Engineer: Which surface of the target does the binder cover?

Analyst: The target is a bacterial CpsD/CapB family tyrosine-protein kinase. The binder pairs a strand with its C-terminal strand and covers the helices and loops on either side. All structures and outcomes here come from a prediction model, and real binding may differ.

Engineer: The target sequence is MFKRKEQNITTTAPIDLTTINEPTSVITEQIKTIRTNINFAATDKNLRTLMVTSAMMGEGKSTVSGNLAVEYAKEGMQVLLVDADLRRPTIHKTFGLENHKGLSSWLANQMDNVNDAIHPVIGNLFVMTSGPKPPNPVELLGSNKMTEFLTSATRKLDLVIVDAPPILPVTDSQLLANKVDGTVLVVRQG

The starting binder is MDEYEEVEDIEDDDDSKYPLYGVKKSKYRFKGLSEEENKETNESVRLLLEEDTFVFVIIIKEQ

This is the structural model for those sequences.
């Protein structure tokens, strides 16, 4: 299997979904280990929302969030991956999705049906794209509507993974951290 | 501000291939990270610990 499915998403610069493309690779085993360790550490906690962030840009947070979401879904959980990096969104590119409506559209009351921004992508995995870049990302992410969205999603799904902007350059993820059960800080060595 | 406290390790040097810990402090020395990487990581942890969320740190080595 040489030329995988790159032709199906030629308009995107995807983050490598290694857990799908290279299921026996070292990276995929690393993601499986991360999932197992999160589950073990959260055994006594009702962890339904998990934010993924990093200190700075380019640390690999979206690669971790995307692959972790796939791995949880492969294990039978109903998973929603939310692209909350409203400033530099990448998740729609990774999954080959349009981004005309998304989280920003919902939070700004520009949609009637939130399901128009949620896309089934693999078995048990759903993706909510970021939507168009808003002028006020921190206000939208900090809003009561964001809290209500996360609460509603956890009633219908087993896990919500939130791909968040880096924590040091902007305050977006610090506001989101208050709204989620757990936060994964991704650190690239080197 | 004249001296920094020594940063405590997230313990377990034998099994730290992919250390994932519930982090409860912001002054750790993370094995394998540079001084600058440790500073950024600990500041990030500090900001997250100010919120009511469980914090997990995952260190990804070079691809």

Mutations are always in the binder. In round 1, do Y18->K and E37->S weaken or strengthen the association?

Analyst: They are predicted to weaken it greatly. Y18 lies against target Q30 and T33 and hydrogen-bonds to Q30, while E37 bonds to the backbone of target G190. The variant cannot be placed reliably, so either loss could be responsible. The start remains the working design.

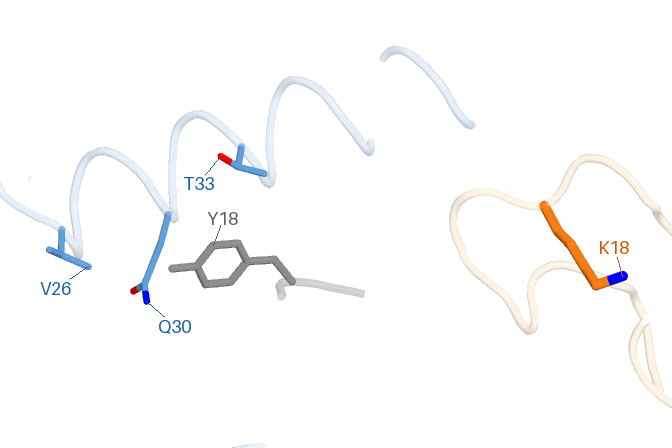
Y18->K laid onto the earlier pose by target V26, Q30 and T33, with the old side chain gray, the new one orange and target residues blue. Dashes in these pictures mark polar contacts in a single prediction; the text counts only contacts that most of the models share.

Engineer: In round 2, do S16->A and G22->F leave binding intact?

Analyst: Yes, and predicted binding improves. Neither position had a steady contact. Now A16, in a loop, grazes target Q30, and F22, on the first strand, rests against target A41. Covering that methyl group with a ring plausibly helps, though neither mutation is isolated. Both enter the working design.

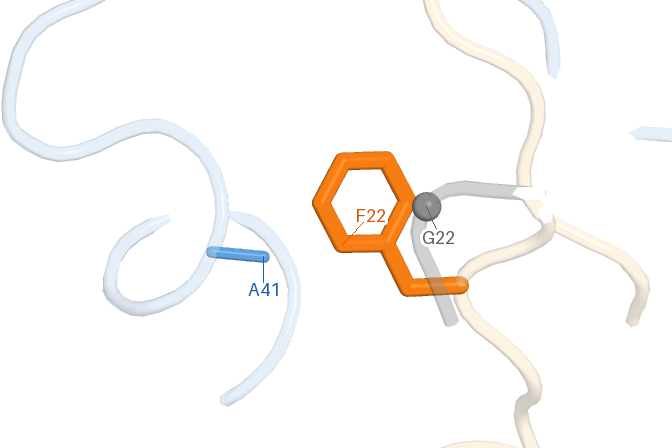
G22->F beside target A41.

Engineer: Round 3 brings P19->V and F54->E. The binding consequence?

Analyst: Improvement, as modelled, and both are carried forward. Position 19 has no steady contact before or after. On the second strand, E54 keeps phenylalanine's contact with target K45 and its backbone bonds to D181 and T183. Glutamate might suit the nearby lysine, or valine the binder's first strand, but these contacts don't explain the gain.

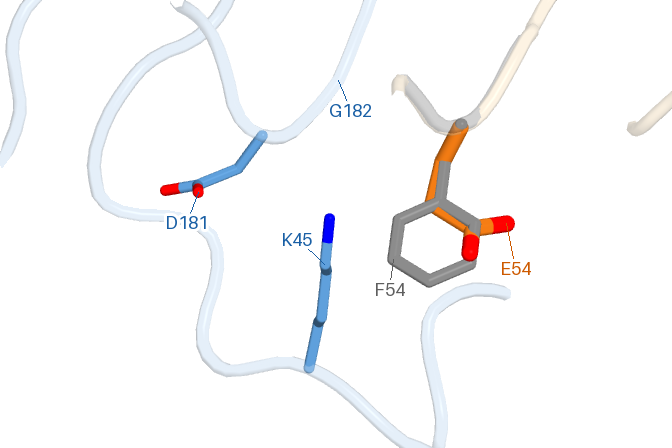
F54->E with target K45, D181 and G182.

Engineer: Do V7->A and S44->A strengthen or weaken the association in round 4?

Analyst: Neither, by prediction, so they are not kept. Loop position 7 stays off the interface. In the binder's helix, A44 meets target A55 and L185 just as serine does, suggesting the hydroxyl is dispensable.

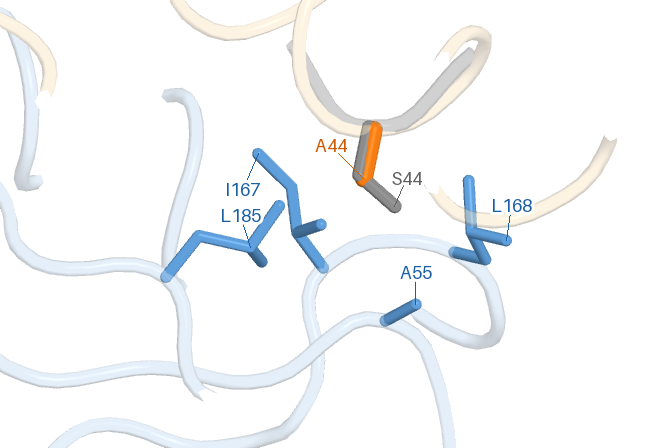
S44->A among target A55, I167, L168 and L185.

Engineer: Does binding survive S44->A with E51->K in round 5?

Analyst: Yes, essentially untouched in the model. A44 behaves as before. In the loop after the helix, K51 loses glutamate's hydrogen bond to target Q174 but still lies along Q174, A177 and N178, so charge seems secondary here. Neither mutation is adopted.

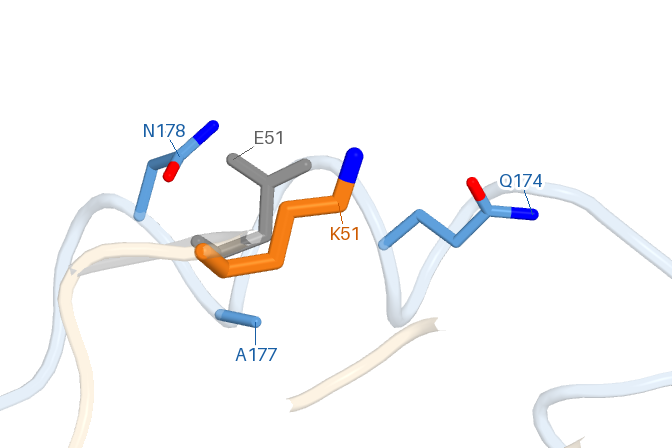
E51->K by target Q174, A177 and N178.

Engineer: What is the effect of E40->R and E62->I in round 6?

Analyst: None is predicted. Arginine removes a like-charge pairing with target E59, keeps L168 and reaches M56, which looks attractive but earns no place in the working design. Near the binder's end, I62 keeps glutamate's contact and backbone bond with target Q189.

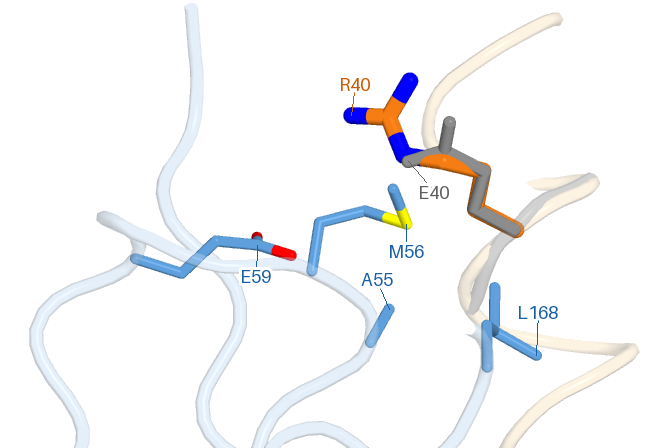
E40->R near target A55, M56, E59 and L168.

Engineer: Round 7 has T41->S and E54->K. Weaker or stronger?

Analyst: Neither, as computed, and both are dropped. In the helix, T41 sits against target V187, whereas the smaller serine only brushes it and L185. K54 loses contact with target K45 but keeps the backbone pairing, which seems to matter more than charge.

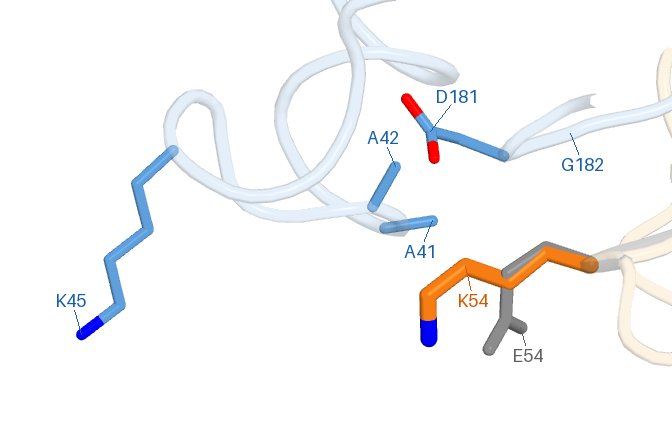
E54->K with target A41, A42, K45, D181 and G182.

Engineer: Do S44->H and E50->S leave binding intact in round 8?

Analyst: No, predicted binding is impaired, so neither stays. H44 keeps target A55 but trades L185 for I167 and L168, while binder E40 and T41 lose their hold on L168 and V187. The ring may be too bulky beneath the helix. However, S50 also gives up glutamate's hydrogen bond to target Q174, so the cause is uncertain.

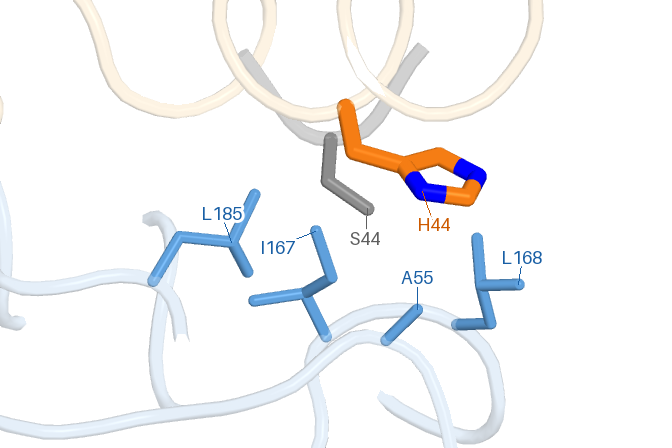
S44->H among target A55, I167, L168 and L185.

Engineer: How would you sum up L20->E and D52->L in round 9?

Analyst: A steep predicted decline, and both are discarded. L20, on the first strand, nestles against target I34, N37 and I38, but glutamate makes no steady contact, probably because charge suits that largely greasy patch poorly. L52 exchanges aspartate's salt bridge with target K45 for contact with T183. The pose shifts, and binder K17 and Y18 leave target I27.

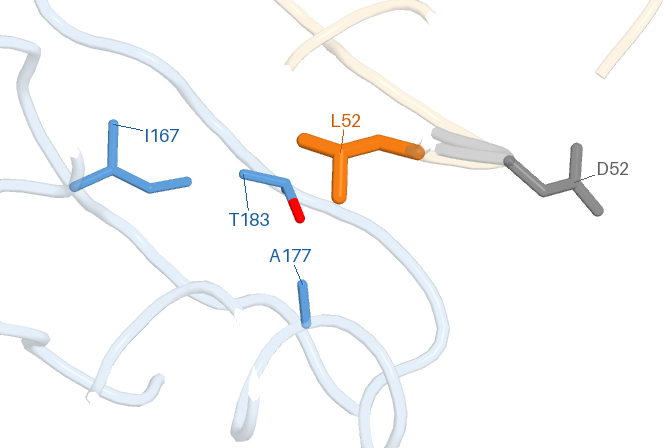
D52->L by target I167, A177 and T183, with the old binder laid onto the new pose.

Engineer: In round 10, do E37->D and E40->R weaken or strengthen the association?

Analyst: They are expected to do neither, and the working design stands. The shorter D37 loses the hydrogen bond to target G190 and only skims it and R188, while R40 again reaches M56. Unless arginine compensates, that bond is expendable, which casts suspicion on Y18->K in round 1.

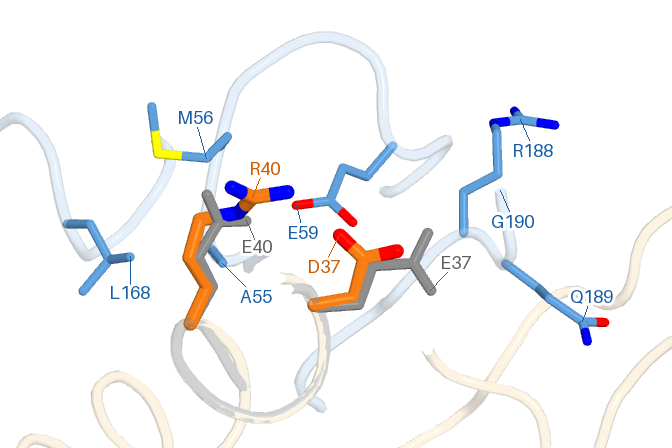
E40->R and E37->D with target A55, M56, E59, L168, R188, Q189 and G190.

Engineer: Is binding preserved with A16->G and E54->F in round 11?

Analyst: Yes, with essentially no predicted change, and neither is retained. G16 grazes target Q30 as alanine does. F54 keeps target K45 and the backbone pairing, and adds A42. This hints that F22 and V19 matter more than their partners in rounds 2 and 3, without proving it.

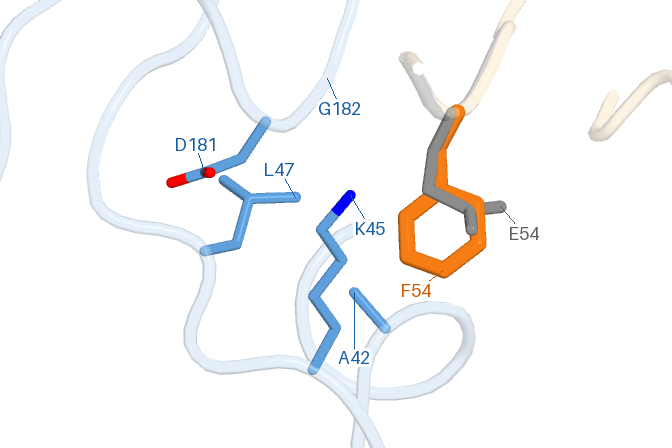
E54->F with target A42, K45, L47, D181 and G182.

Engineer: And the consequence of E43->H with K61->A in round 12?

Analyst: None in the prediction, so the working design holds. In the helix, H43 leans on target L168 as glutamate does, and A61 is as marginal to target Q189 as lysine. Neither original charge appears necessary.

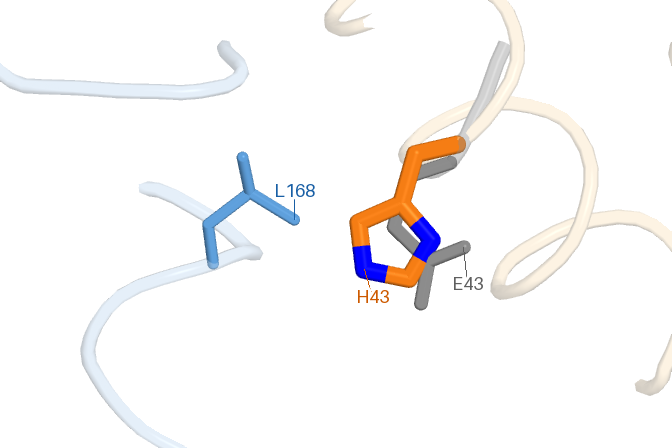
E43->H beside target L168.

Engineer: Do G32->N and D52->Q strengthen or weaken things in round 13?

Analyst: Neither, according to the model, and both are set aside. In its loop, N32 keeps glycine's backbone bond to target Q189. Q52 loses the salt bridge to target K45 at no evident cost. That points toward L20->E in round 9, although leucine at 52 could do its own harm.

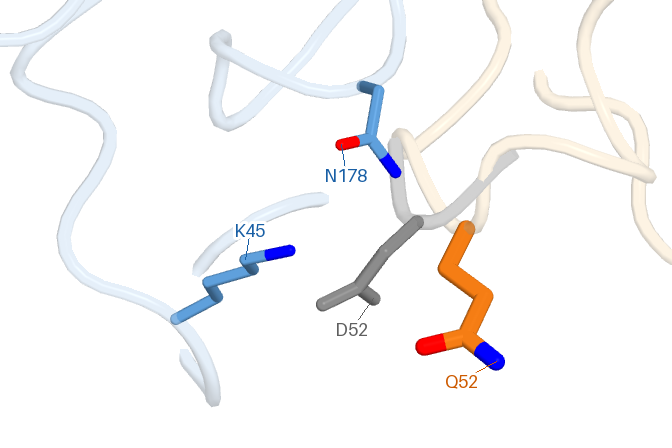
D52->Q near target K45 and N178.

Engineer: Do Y18->N and T53->I leave binding intact in round 14?

Analyst: No, predicted binding is severely impaired, and neither is kept. In the working design, Y18 covers target I27, I31 and I34, whereas asparagine reaches only Q30 and I34. Just before the second strand, T53 hydrogen-bonds to target G182 and T183. Isoleucine, with no hydroxyl, loses those bonds and keeps only the contact with A177. Either loss could be costly.

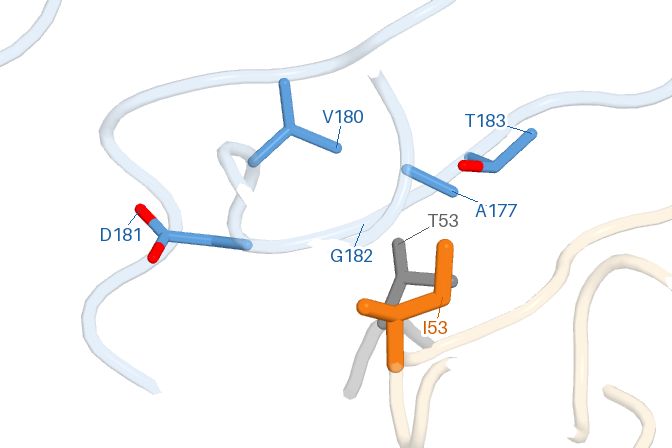
T53->I with target A177, V180, D181, G182 and T183.

Engineer: A verdict on I10->T and V55->H in round 15?

Analyst: Decline, as predicted, so both are dropped. Loop residue I10 touches target N37, and threonine lets go. V55, on the second strand, hardly reaches target T183, while histidine hydrogen-bonds to it and to the A177 backbone. Yet binder Y18 loses target I27 and L20 loses I38, so the new bonds may come at the expense of the fit elsewhere.

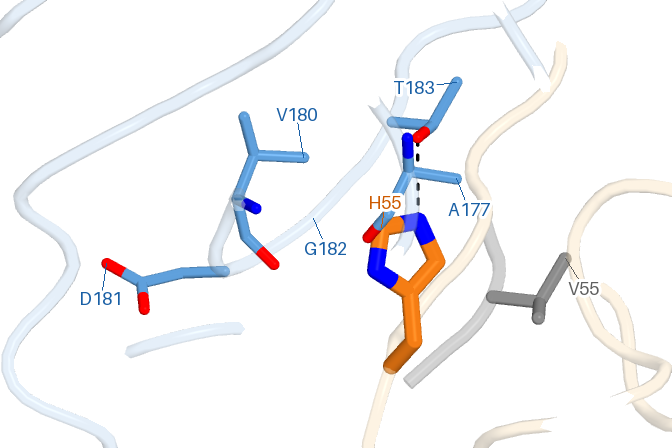
V55->H by target A177, V180, D181, G182 and T183, with the old binder laid onto the new pose.

Engineer: Do E11->I and S44->V weaken or strengthen the association in round 16?

Analyst: Neither, by prediction, and they are not adopted. Loop residue I11 spreads over target Q30, T33 and I34, where glutamate only skims T33. V44 adds target I167 and L168, but binder E43 and L47 give up contacts with those same residues, so the gains may be offset.

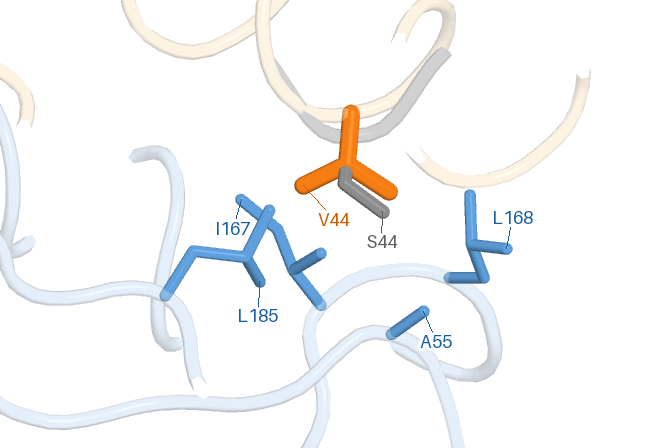
S44->V among target A55, I167, L168 and L185.

Engineer: Which design is best overall?

Analyst: The one from round 3, carrying S16->A, P19->V, G22->F and F54->E. It is predicted to bind far better than the start, with a confidently modelled interface. Its sequence is MDEYEEVEDIEDDDDAKYVLYFVKKSKYRFKGLSEEENKETNESVRLLLEEDTEVFVIIIKEQ

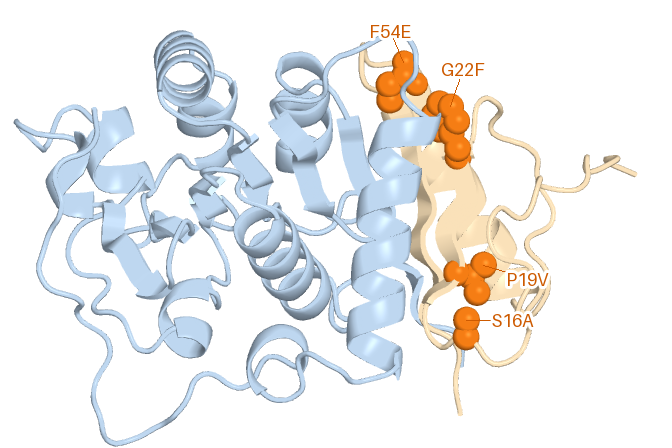
The whole final complex, with the target pale blue, the binder pale orange and side chains that differ from the start as orange spheres.

Engineer: What does this target want from a binder?

Analyst: The predictions favor a strand paired with the target backbone from D181 to Q189, with hydrophobic binder residues F56, V57, I58 and I60 against target V184, L185 and V186, though those four are never varied. They also favor large hydrophobic side chains along target I27 to A41, here Y18, L20 and F22, and a hydrogen-bonding threonine at 53.

The binder's helix covers target I167 and L168, with leucines at 47 and 48 and a small residue at 44, where serine, alanine and valine all fit. Positions 40, 43, 51 and 54 tolerate changes of charge. The predictions argue against lysine or asparagine at 18, glutamate at 20, isoleucine at 53 and histidine at 44 or 55, bearing in mind that each comes paired with another mutation.